The surface covered by this nanobody combined a partly hydrophobic helix, loops bearing exposed arginines, and an adjoining pocket lined by strands and helices. It belonged to phosphopantetheine adenylyltransferase from Gammaproteobacteria, an enzyme of coenzyme A biosynthesis.

Target sequence: MSEAKHVRAAYTGTFDPITNGHADVIRRAAGMFSELIVAVASNSSKKSIFDHAERVELAQLALADVDNVTVMSAQGLIVDFARKHGVAVLVRGVRGVGDYEYEKQMAVMNRHLAPEIETVLLAPSPEYAHISSTLVREIAFLDGRITGLVPEVVAKRLHEKTSG

Starting nanobody: QVQLQESGGGLVQAGGSLRLSCAASGSIFGIDFMGWYRQAPGKQRELVAAILGNGETHYANSVKGRFTISRDNAANTVYLQMNSLKPEDTAVYYCNVLTAFEDTRSPAYWGQGTQVTVSS

Here is the predicted structure of the unmutated complex.
């Protein structure tokens, strides 16, 4: 049999914070590709719980056990990041029709900008399909009961942020 | 297009009860988060109760023990049972849903809301 192709992929997001939903999709993508870069996008949102450095650190800690995953800071267009890092595939998570329509539009735009880069859409496992960073932030401030929604390191940091 | 319809608000005396309903129309099959928010005059909208796709419920401390959120999956409807109402609960109540897995688009579907007024 021929050797499997060496394909480097990237999963981009804000990760404020990284969730068990993100981790599920990332782990599954890491099983499909030779290397996976988790690209933590810069943002200027004044409502971010975690600053950029914190979001990178939390993602690194949450994914430390995945050998072929590298977490990096990313700025600007994701296709420029992909070209710079030899990324052939962009991975995004979707759960339903609304997600698909948005991600399709983004994939079409990215292909227009960089025809050599493909986008793959992955569905999260059913037990994680309800989890997003927005939900986590809402619940964290509501009653703090975020166990099972986020990696343990993230839960600890959120409790420190919301308690004090 | 998805539309949210809140109902069940009204004027009630302190200590009274109301049951709010939120029906979603359109294609939001598989809603994974539904929540009730409220906005008092001059204040920001705040989440007071949420129910997740797995049935787990969450409440703000100010309403815990008095409010109960529930959902009817067949009707794609969420309810807020409000007991032991206080004047501080006076607000316009809105329901909302989150349907996006990624935080890359505007997630909010806001209805017109339903007014709850609690007299002392």
């Amino acid at each position: 049999m021929s050797e499997a192709k060496h394909v480097r992929a990237a999963y981009t997001g804000t990760f404020d914070p990284i969730t068990n939903g993100h981790a599920d999709v990332i782990r599954r993508a890491a099983g499909m590709f030779s290397e996976l870069i988790v690209a933590v996008a810069s943002n200027s949102s004044k409502k971010s719980i975690f600053d950029h450095a914190e979001r990178v650190e939390l993602a690194q800690l949450a994914l430390a056990d995945v050998d072929n995953v590298t977490v990096m800071s990313a700025q600007g267009l994701i296709v420029d990041f992909a070209r710079k890092h030899g990324v052939a595939v962009l991975v995004r998570g979707v759960r339903g029709v609304g997600d698909y329509e948005y991600e399709k539009q983004m994939a079409v735009m990215n292909r227009h900008l960089a025809p050599e880069i493909e986008t793959v859409l992955l569905a999260p496992s059913p037990e994680y399909a309800h989890i997003s960073s927005t939900l986590v932030r809402e619940i964290a401030f509501l009653d703090g009961r975020i166990t099972g929604l986020v990696p343990e390191v993230v839960a600890k940091r959120l409790h420190e942020k919301t308690s004090g | 297009q998805v539309q949210l319809q809140e109902s069940g608000g009204g004027l009630v005396q302190a200590g009274g009860s109301l049951r709010l309903s939120c029906a979603a129309s359109g294609s939001i099959f598989g809603i994974d988060f539904m929540g009730w928010y409220r906005q008092a005059p001059g204040k920001q909208r705040e989440l007071v109760a949420a129910i997740l796709g797995n049935g787990e419920t969450h409440y703000a401390n100010s309403v815990k023990g008095r409010f109960t959120i529930s959902r009817d999956n067949a009707a794609n409807t969420v309810y807020l049972q409000m007991n032991s109402l206080k004047p501080e609960d006076t607000a316009v109540y809105y329901c909302n849903v989150l349907t996006a897995f990624e935080d890359t688009r505007s997630p909010a579907y806001w209805g017109q809301g339903t007014q709850v007024t609690v007299s002392s």

Every structure and every effect on binding described here was computed, not measured. At each step a script mutated the parent sequence, meaning the best binder so far.

Step 1 was Phe29→Ser + Gly30→Asn + Asp32→Leu in CDR1. Only Asp32 had steady contacts, forming a salt bridge with target Arg95 and resting against target His130. Predicted affinity fell sharply, and the mutations were dropped. The variant could not be placed reliably. Losing the salt bridge was a plausible cause, though the mutations were not separated.

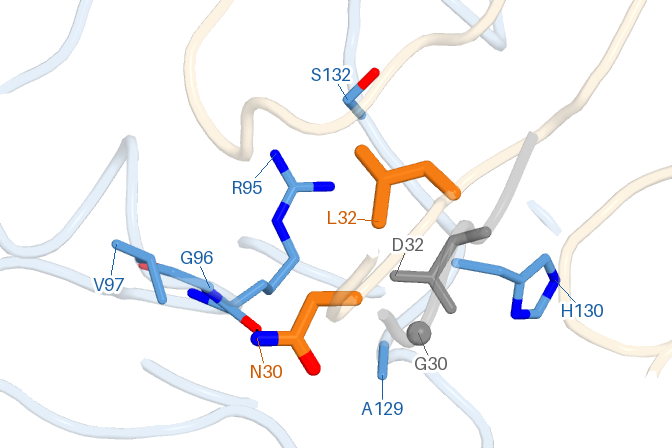
Asp32→Leu and Gly30→Asn near target Arg95 and His130, with old side chains gray, new ones orange and target residues blue. Here and below, any dashes link polar atoms that lie close in one sampled model; only those that persist from model to model count as bonds in the text.

Step 2 made Thr57→Leu in CDR2, where the backbone hydrogen-bonded to target Arg145. The mutation was predicted to be harmless but was not kept. Leucine made the same bond, suggesting that the side chain mattered little.

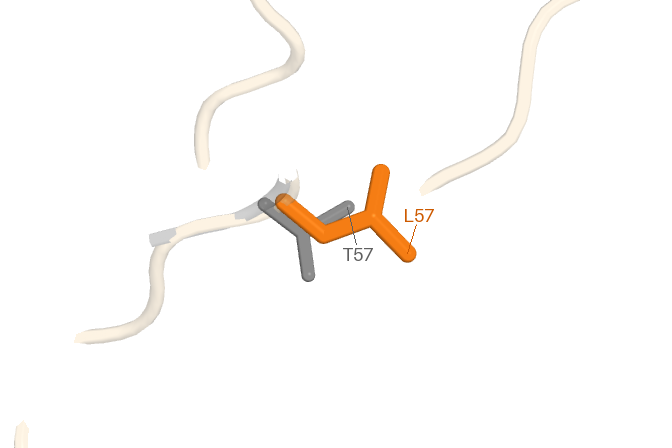
Thr57→Leu, with no target residue close enough to be drawn.

Step 3 combined Gly30→Asn + Phe33→Trp in CDR1. Gly30 had no steady partner, while Phe33 lay against target Leu135. Predicted affinity rose, and this became the parent sequence. Asn30 found no lasting contact, but Trp33 reached target Glu138 as well as Leu135. The larger ring may have helped, although neither mutation was tested alone.

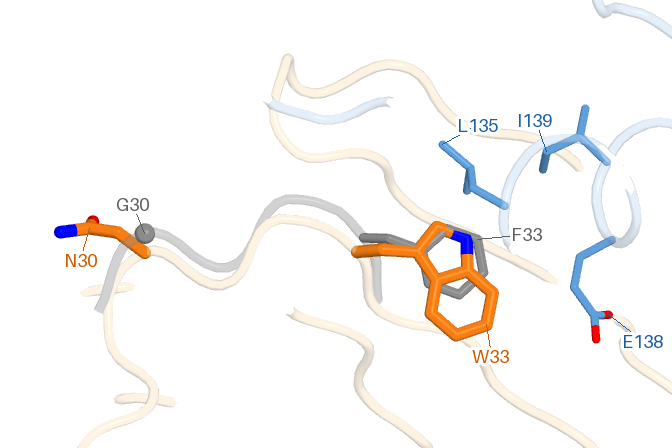
Phe33→Trp and Gly30→Asn, with target Leu135, Glu138 and Ile139.

Step 4 was Trp33→Met + Thr57→Leu + Phe101→Ile. Trp33 touched target Leu135 and Glu138, and Thr57 bonded to target Arg145. In CDR3, Phe101 sat among target Gly21, Val25, Gly93, Arg95 and Pro124. The set was predicted to be helpful and was carried forward. Met33 kept target Leu135, and Leu57 kept the backbone bond. Ile101 gave up the ring's pocket contacts, while its backbone bonded to target Arg95 in addition to Asp99. CDR3 may have settled better, but no single mutation could be credited.

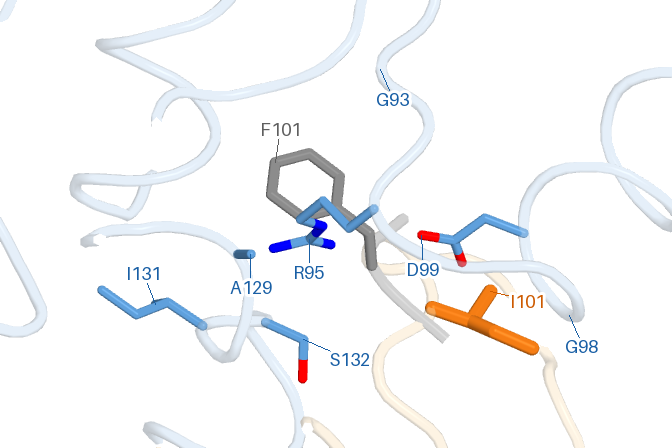
Phe101→Ile near target Gly93, Arg95 and Asp99.

Step 5 tried Glu56→Gln in CDR2, at a residue then only grazing target Arg145. Predicted affinity fell steeply, so glutamate stayed. Gln56 was similarly peripheral, and binder His58 lost its hydrogen bond to that arginine. A negative charge probably helped here even without a close salt bridge.

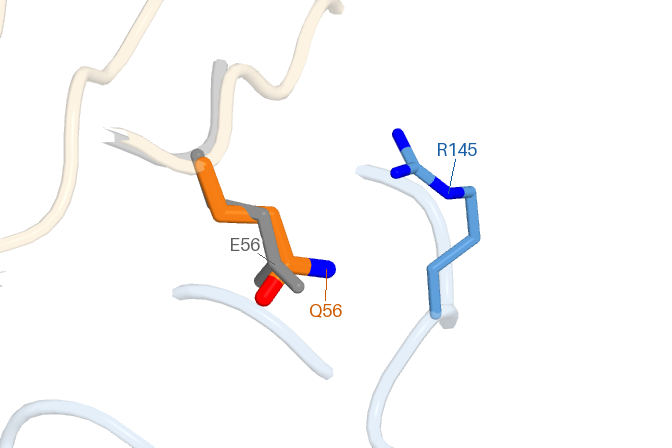
Glu56→Gln beside target Arg145.

Step 6 paired Leu98→Met + Thr104→Met in CDR3. Leu98 leaned on target Thr134 and Leu135, and Thr104 brushed target Arg92 and Tyr102. The pair was predicted to be very harmful and was discarded. Met98 kept the same partners, Met104 only skimmed target Thr14, and binder Asp103 lost its bond to the Thr14 backbone. A long nonpolar chain may have suited this polar spot poorly, though either mutation could have been responsible.

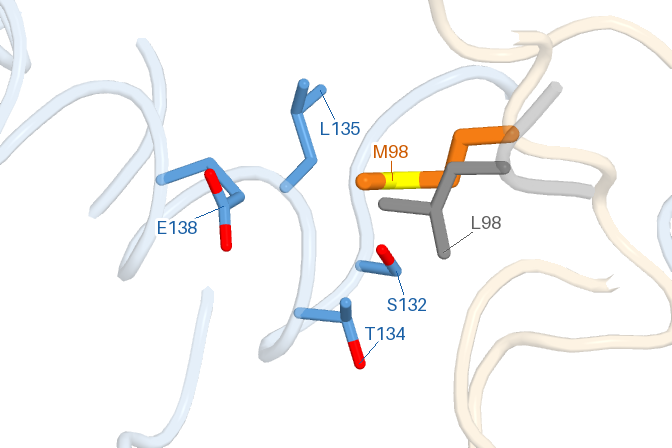
Leu98→Met near target Thr134 and Leu135.

Step 7 made Leu52→Asn + Tyr59→Glu + Ile101→Thr. In CDR2, Leu52 contacted target His130, Leu135 and Ile139, and Tyr59 lay at the fringe by target Leu142 and Asp143. The Ile101 backbone bonded to target Arg95 and Asp99. A large fall in predicted affinity ruled the set out. No dependable complex emerged. Putting polar asparagine on a hydrophobic patch was one possible cause.

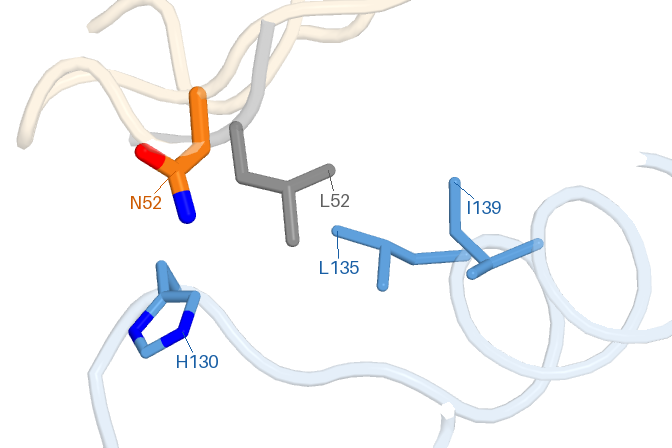
Leu52→Asn laid onto the earlier design's pose, with target His130, Leu135 and Ile139.

Step 8 took Tyr59→Glu alone, at that marginal contact with target Leu142 and Asp143. Predicted affinity held about level, and the parent sequence stood. Glu59 was equally marginal, pointing to the other mutations as the likelier source of the loss in step 7.

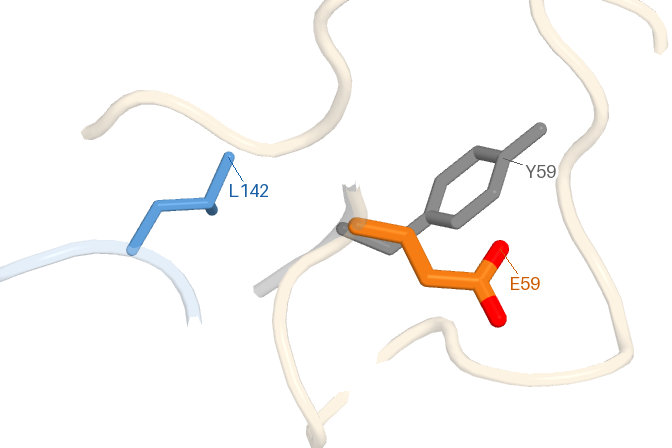
Tyr59→Glu beside target Leu142.

Step 9 put Tyr59→Met at the same lightly touching position. It too was predicted to be harmless and was not adopted. Met59 hardly engaged the target, consistent with a tolerant site on the rim.

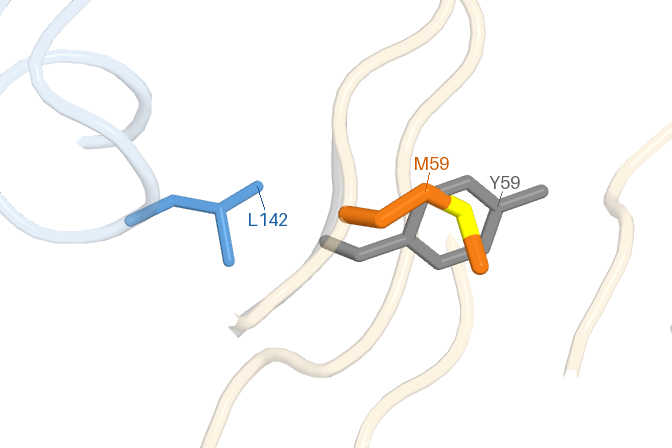
Tyr59→Met beside target Leu142.

Step 10 was Asp103→Gln in CDR3. The aspartate hydrogen-bonded to the backbone of target Thr14 and Phe15 and touched target His22. Predicted affinity fell, and aspartate was retained. Gln103 lay instead against target His22, Val25, Gly93 and Arg95, while binder Leu98 lost its helix contacts. Backbone NH groups favor a carboxylate, which a neutral amide probably replaced poorly.

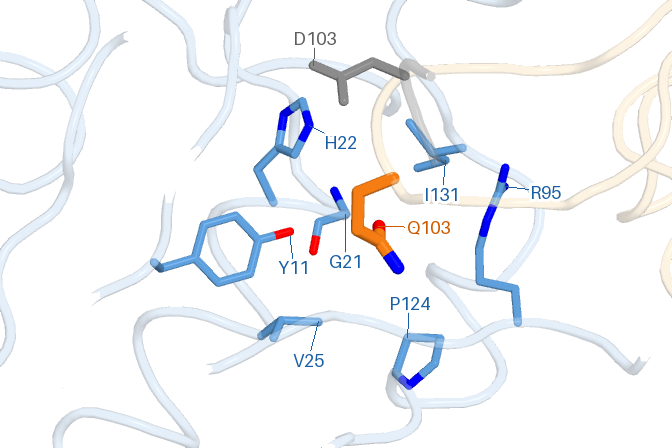
Asp103→Gln near target His22, Val25 and Arg95, with the old binder laid onto the new pose.

Step 11 introduced Thr104→Asp, where threonine had only glancing contact with target Arg92 and Tyr102. Predicted affinity rose, giving a new parent sequence. Asp104 hydrogen-bonded to target His22 and Ser133 and to the backbone of target Thr14 and Phe15, while binder Asp103 shifted to target Tyr11. The short carboxylate apparently suited this donor-rich pocket as neither threonine nor methionine could.

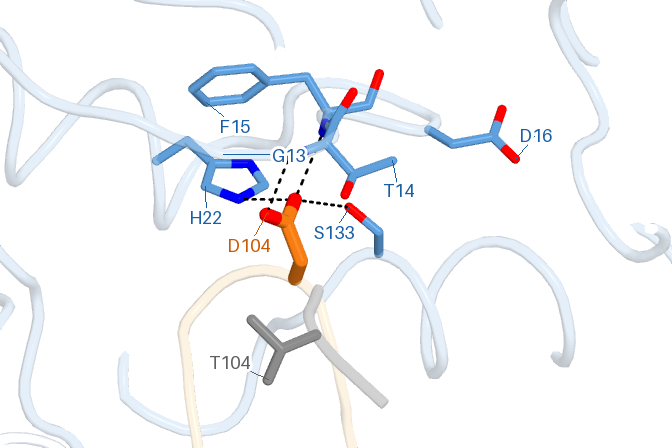
Thr104→Asp near target Thr14, Phe15, His22 and Ser133, with the old binder laid onto the new pose.

Step 12 tested Asn54→Asp in CDR2, at a residue resting on target His130. The mutation was predicted to be strongly harmful and was rejected. Asp54 kept that contact, so its local interactions did not explain the loss, although some CDR3 contacts rearranged.

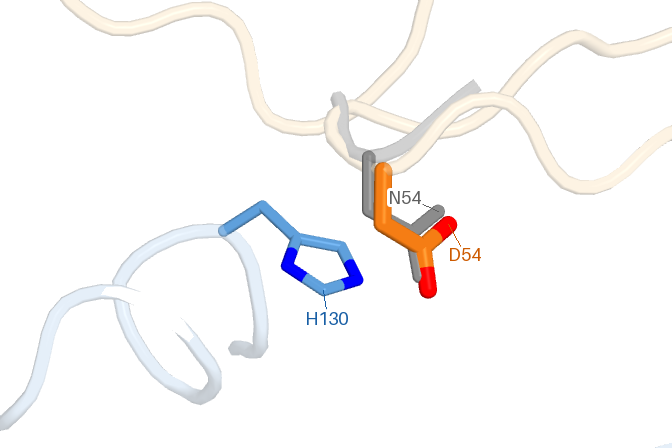
Asn54→Asp beside target His130.

Step 13 was Leu52→Met. The leucine nestled among target His130, Leu135, Ile139 and Leu149. Predicted affinity fell a long way, leaving the parent sequence unchanged. No reliable binding arrangement was found. Since methionine is also hydrophobic, the patch seemed to need leucine's branched shape as well.

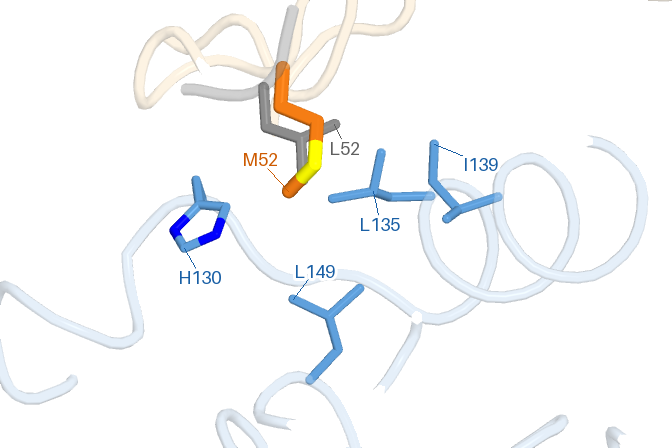
Leu52→Met among target His130, Leu135, Ile139 and Leu149.

Step 14 made Ile101→Glu, where the backbone bonded to target Asp99. This was predicted to be very harmful, and isoleucine stayed. The complex could not be modelled with confidence, but repulsion from Asp99 was a reasonable explanation.

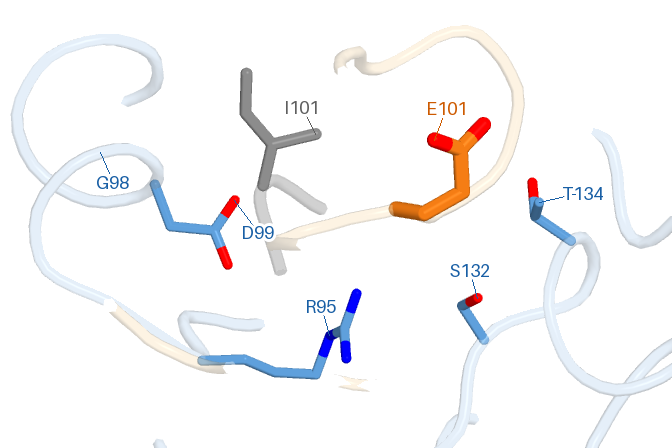
Ile101→Glu laid onto the earlier design's pose, near target Arg95 and Asp99.

Step 15 combined Ala100→Tyr + Asp103→Leu. Ala100 touched target Arg95, while Asp103 hydrogen-bonded to target Tyr11 and lay against target His22 and Gly93. Predicted affinity fell heavily, and neither was kept. Tyr100 reached target Asp99, and Leu103 contacted target Gly21, His22 and Val25 without the Tyr11 bond. Loss of the carboxylate would fit step 10, though the bulky tyrosine might also have contributed.

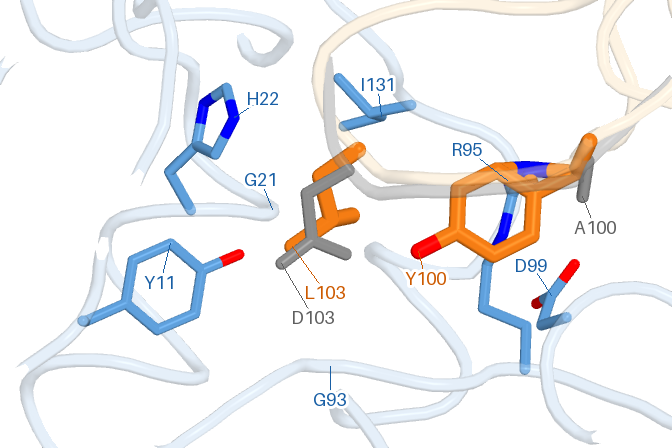
Asp103→Leu and Ala100→Tyr near target Tyr11, His22, Arg95 and Asp99.

Step 16 tried Ser106→Tyr in CDR3. The serine hydrogen-bonded to target Ser132 and, through its backbone, to target Thr134. With a steep fall in predicted affinity, the mutation was set aside. Tyr106 lost both partners and lay against target Gly98, Asp99 and Tyr102, probably because the ring could not fit the serine's niche.

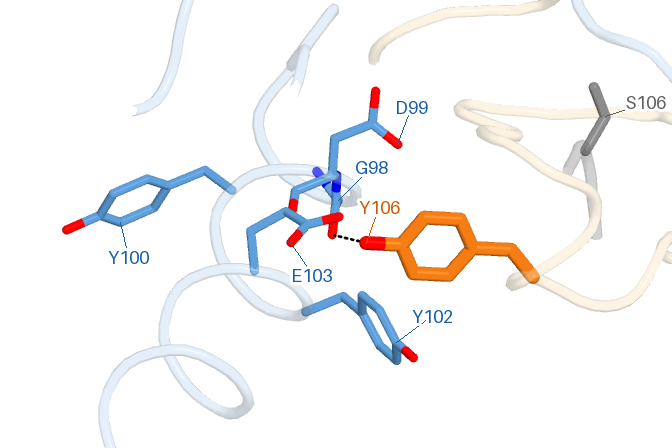
Ser106→Tyr near target Gly98, Asp99 and Tyr102, with the old binder laid onto the new pose.

Step 17 was Glu102→Gly in CDR3. The glutamate formed a salt bridge with target Arg92, and its backbone bonded to target Arg95 and Asp99. The mutation was predicted to be helpful and was kept. Gly102 gave up the salt bridge but preserved the backbone bonds. Binder Asp32 gained a hydrogen bond to target Ser132, and binder Glu56 regained a salt bridge with target Arg145. Glycine may have eased crowding or strain in the loop.

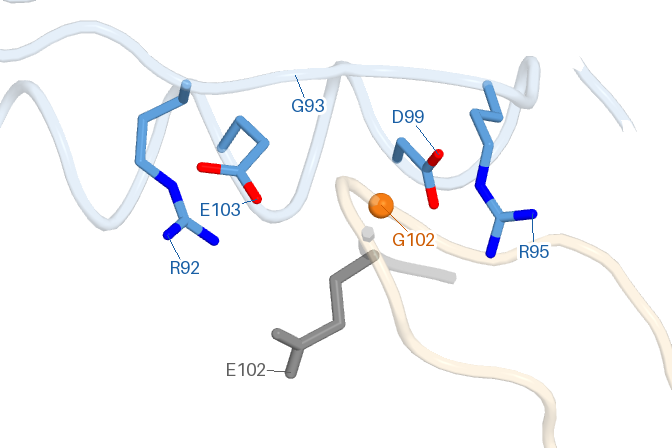
Glu102→Gly near target Arg92, Arg95 and Asp99.

That variant was the best overall, with a confidently modelled interface and predicted affinity far above the start. It carried Gly30→Asn + Phe33→Met + Thr57→Leu + Phe101→Ile + Glu102→Gly + Thr104→Asp.

Final sequence: QVQLQESGGGLVQAGGSLRLSCAASGSIFNIDMMGWYRQAPGKQRELVAAILGNGELHYANSVKGRFTISRDNAANTVYLQMNSLKPEDTAVYYCNVLTAIGDDRSPAYWGQGTQVTVSS

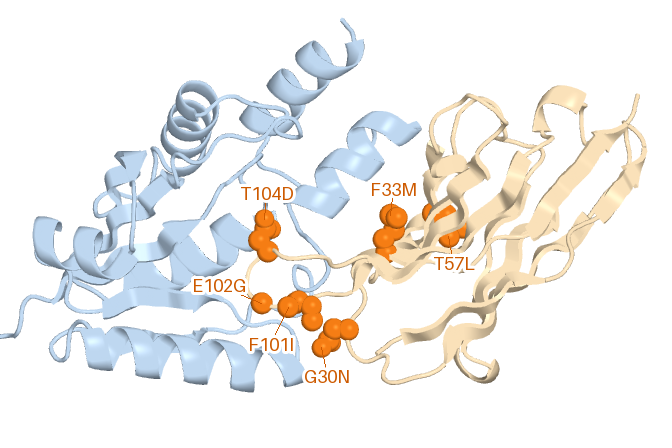
The final complex, with the target pale blue, the binder pale orange and side chains that differ from the start as orange spheres.

The predictions favored a compact CDR3 with aspartates at binder positions 103 and 104, facing the polar pocket around target Tyr11, His22 and Ser133. Alongside them, an uncharged Ile101 and a flexible Gly102 offered backbone bonds to target Arg95, and a small Ser106 bonded to target Ser132. On the target helix, the models favored branched Leu52 against Leu135 and Ile139, supported by binder Met33, Leu47 and His58. Binder Asp32 and Glu56 supplied acids for target Arg95 and Arg145, respectively, while binder positions 57 and 59 tolerated the substitutions tried. The predictions argued against removing the binder's charge at 56 or 103, adding an acid at 54 or 101, replacing Leu52 even with methionine, or putting a bulky ring at 106.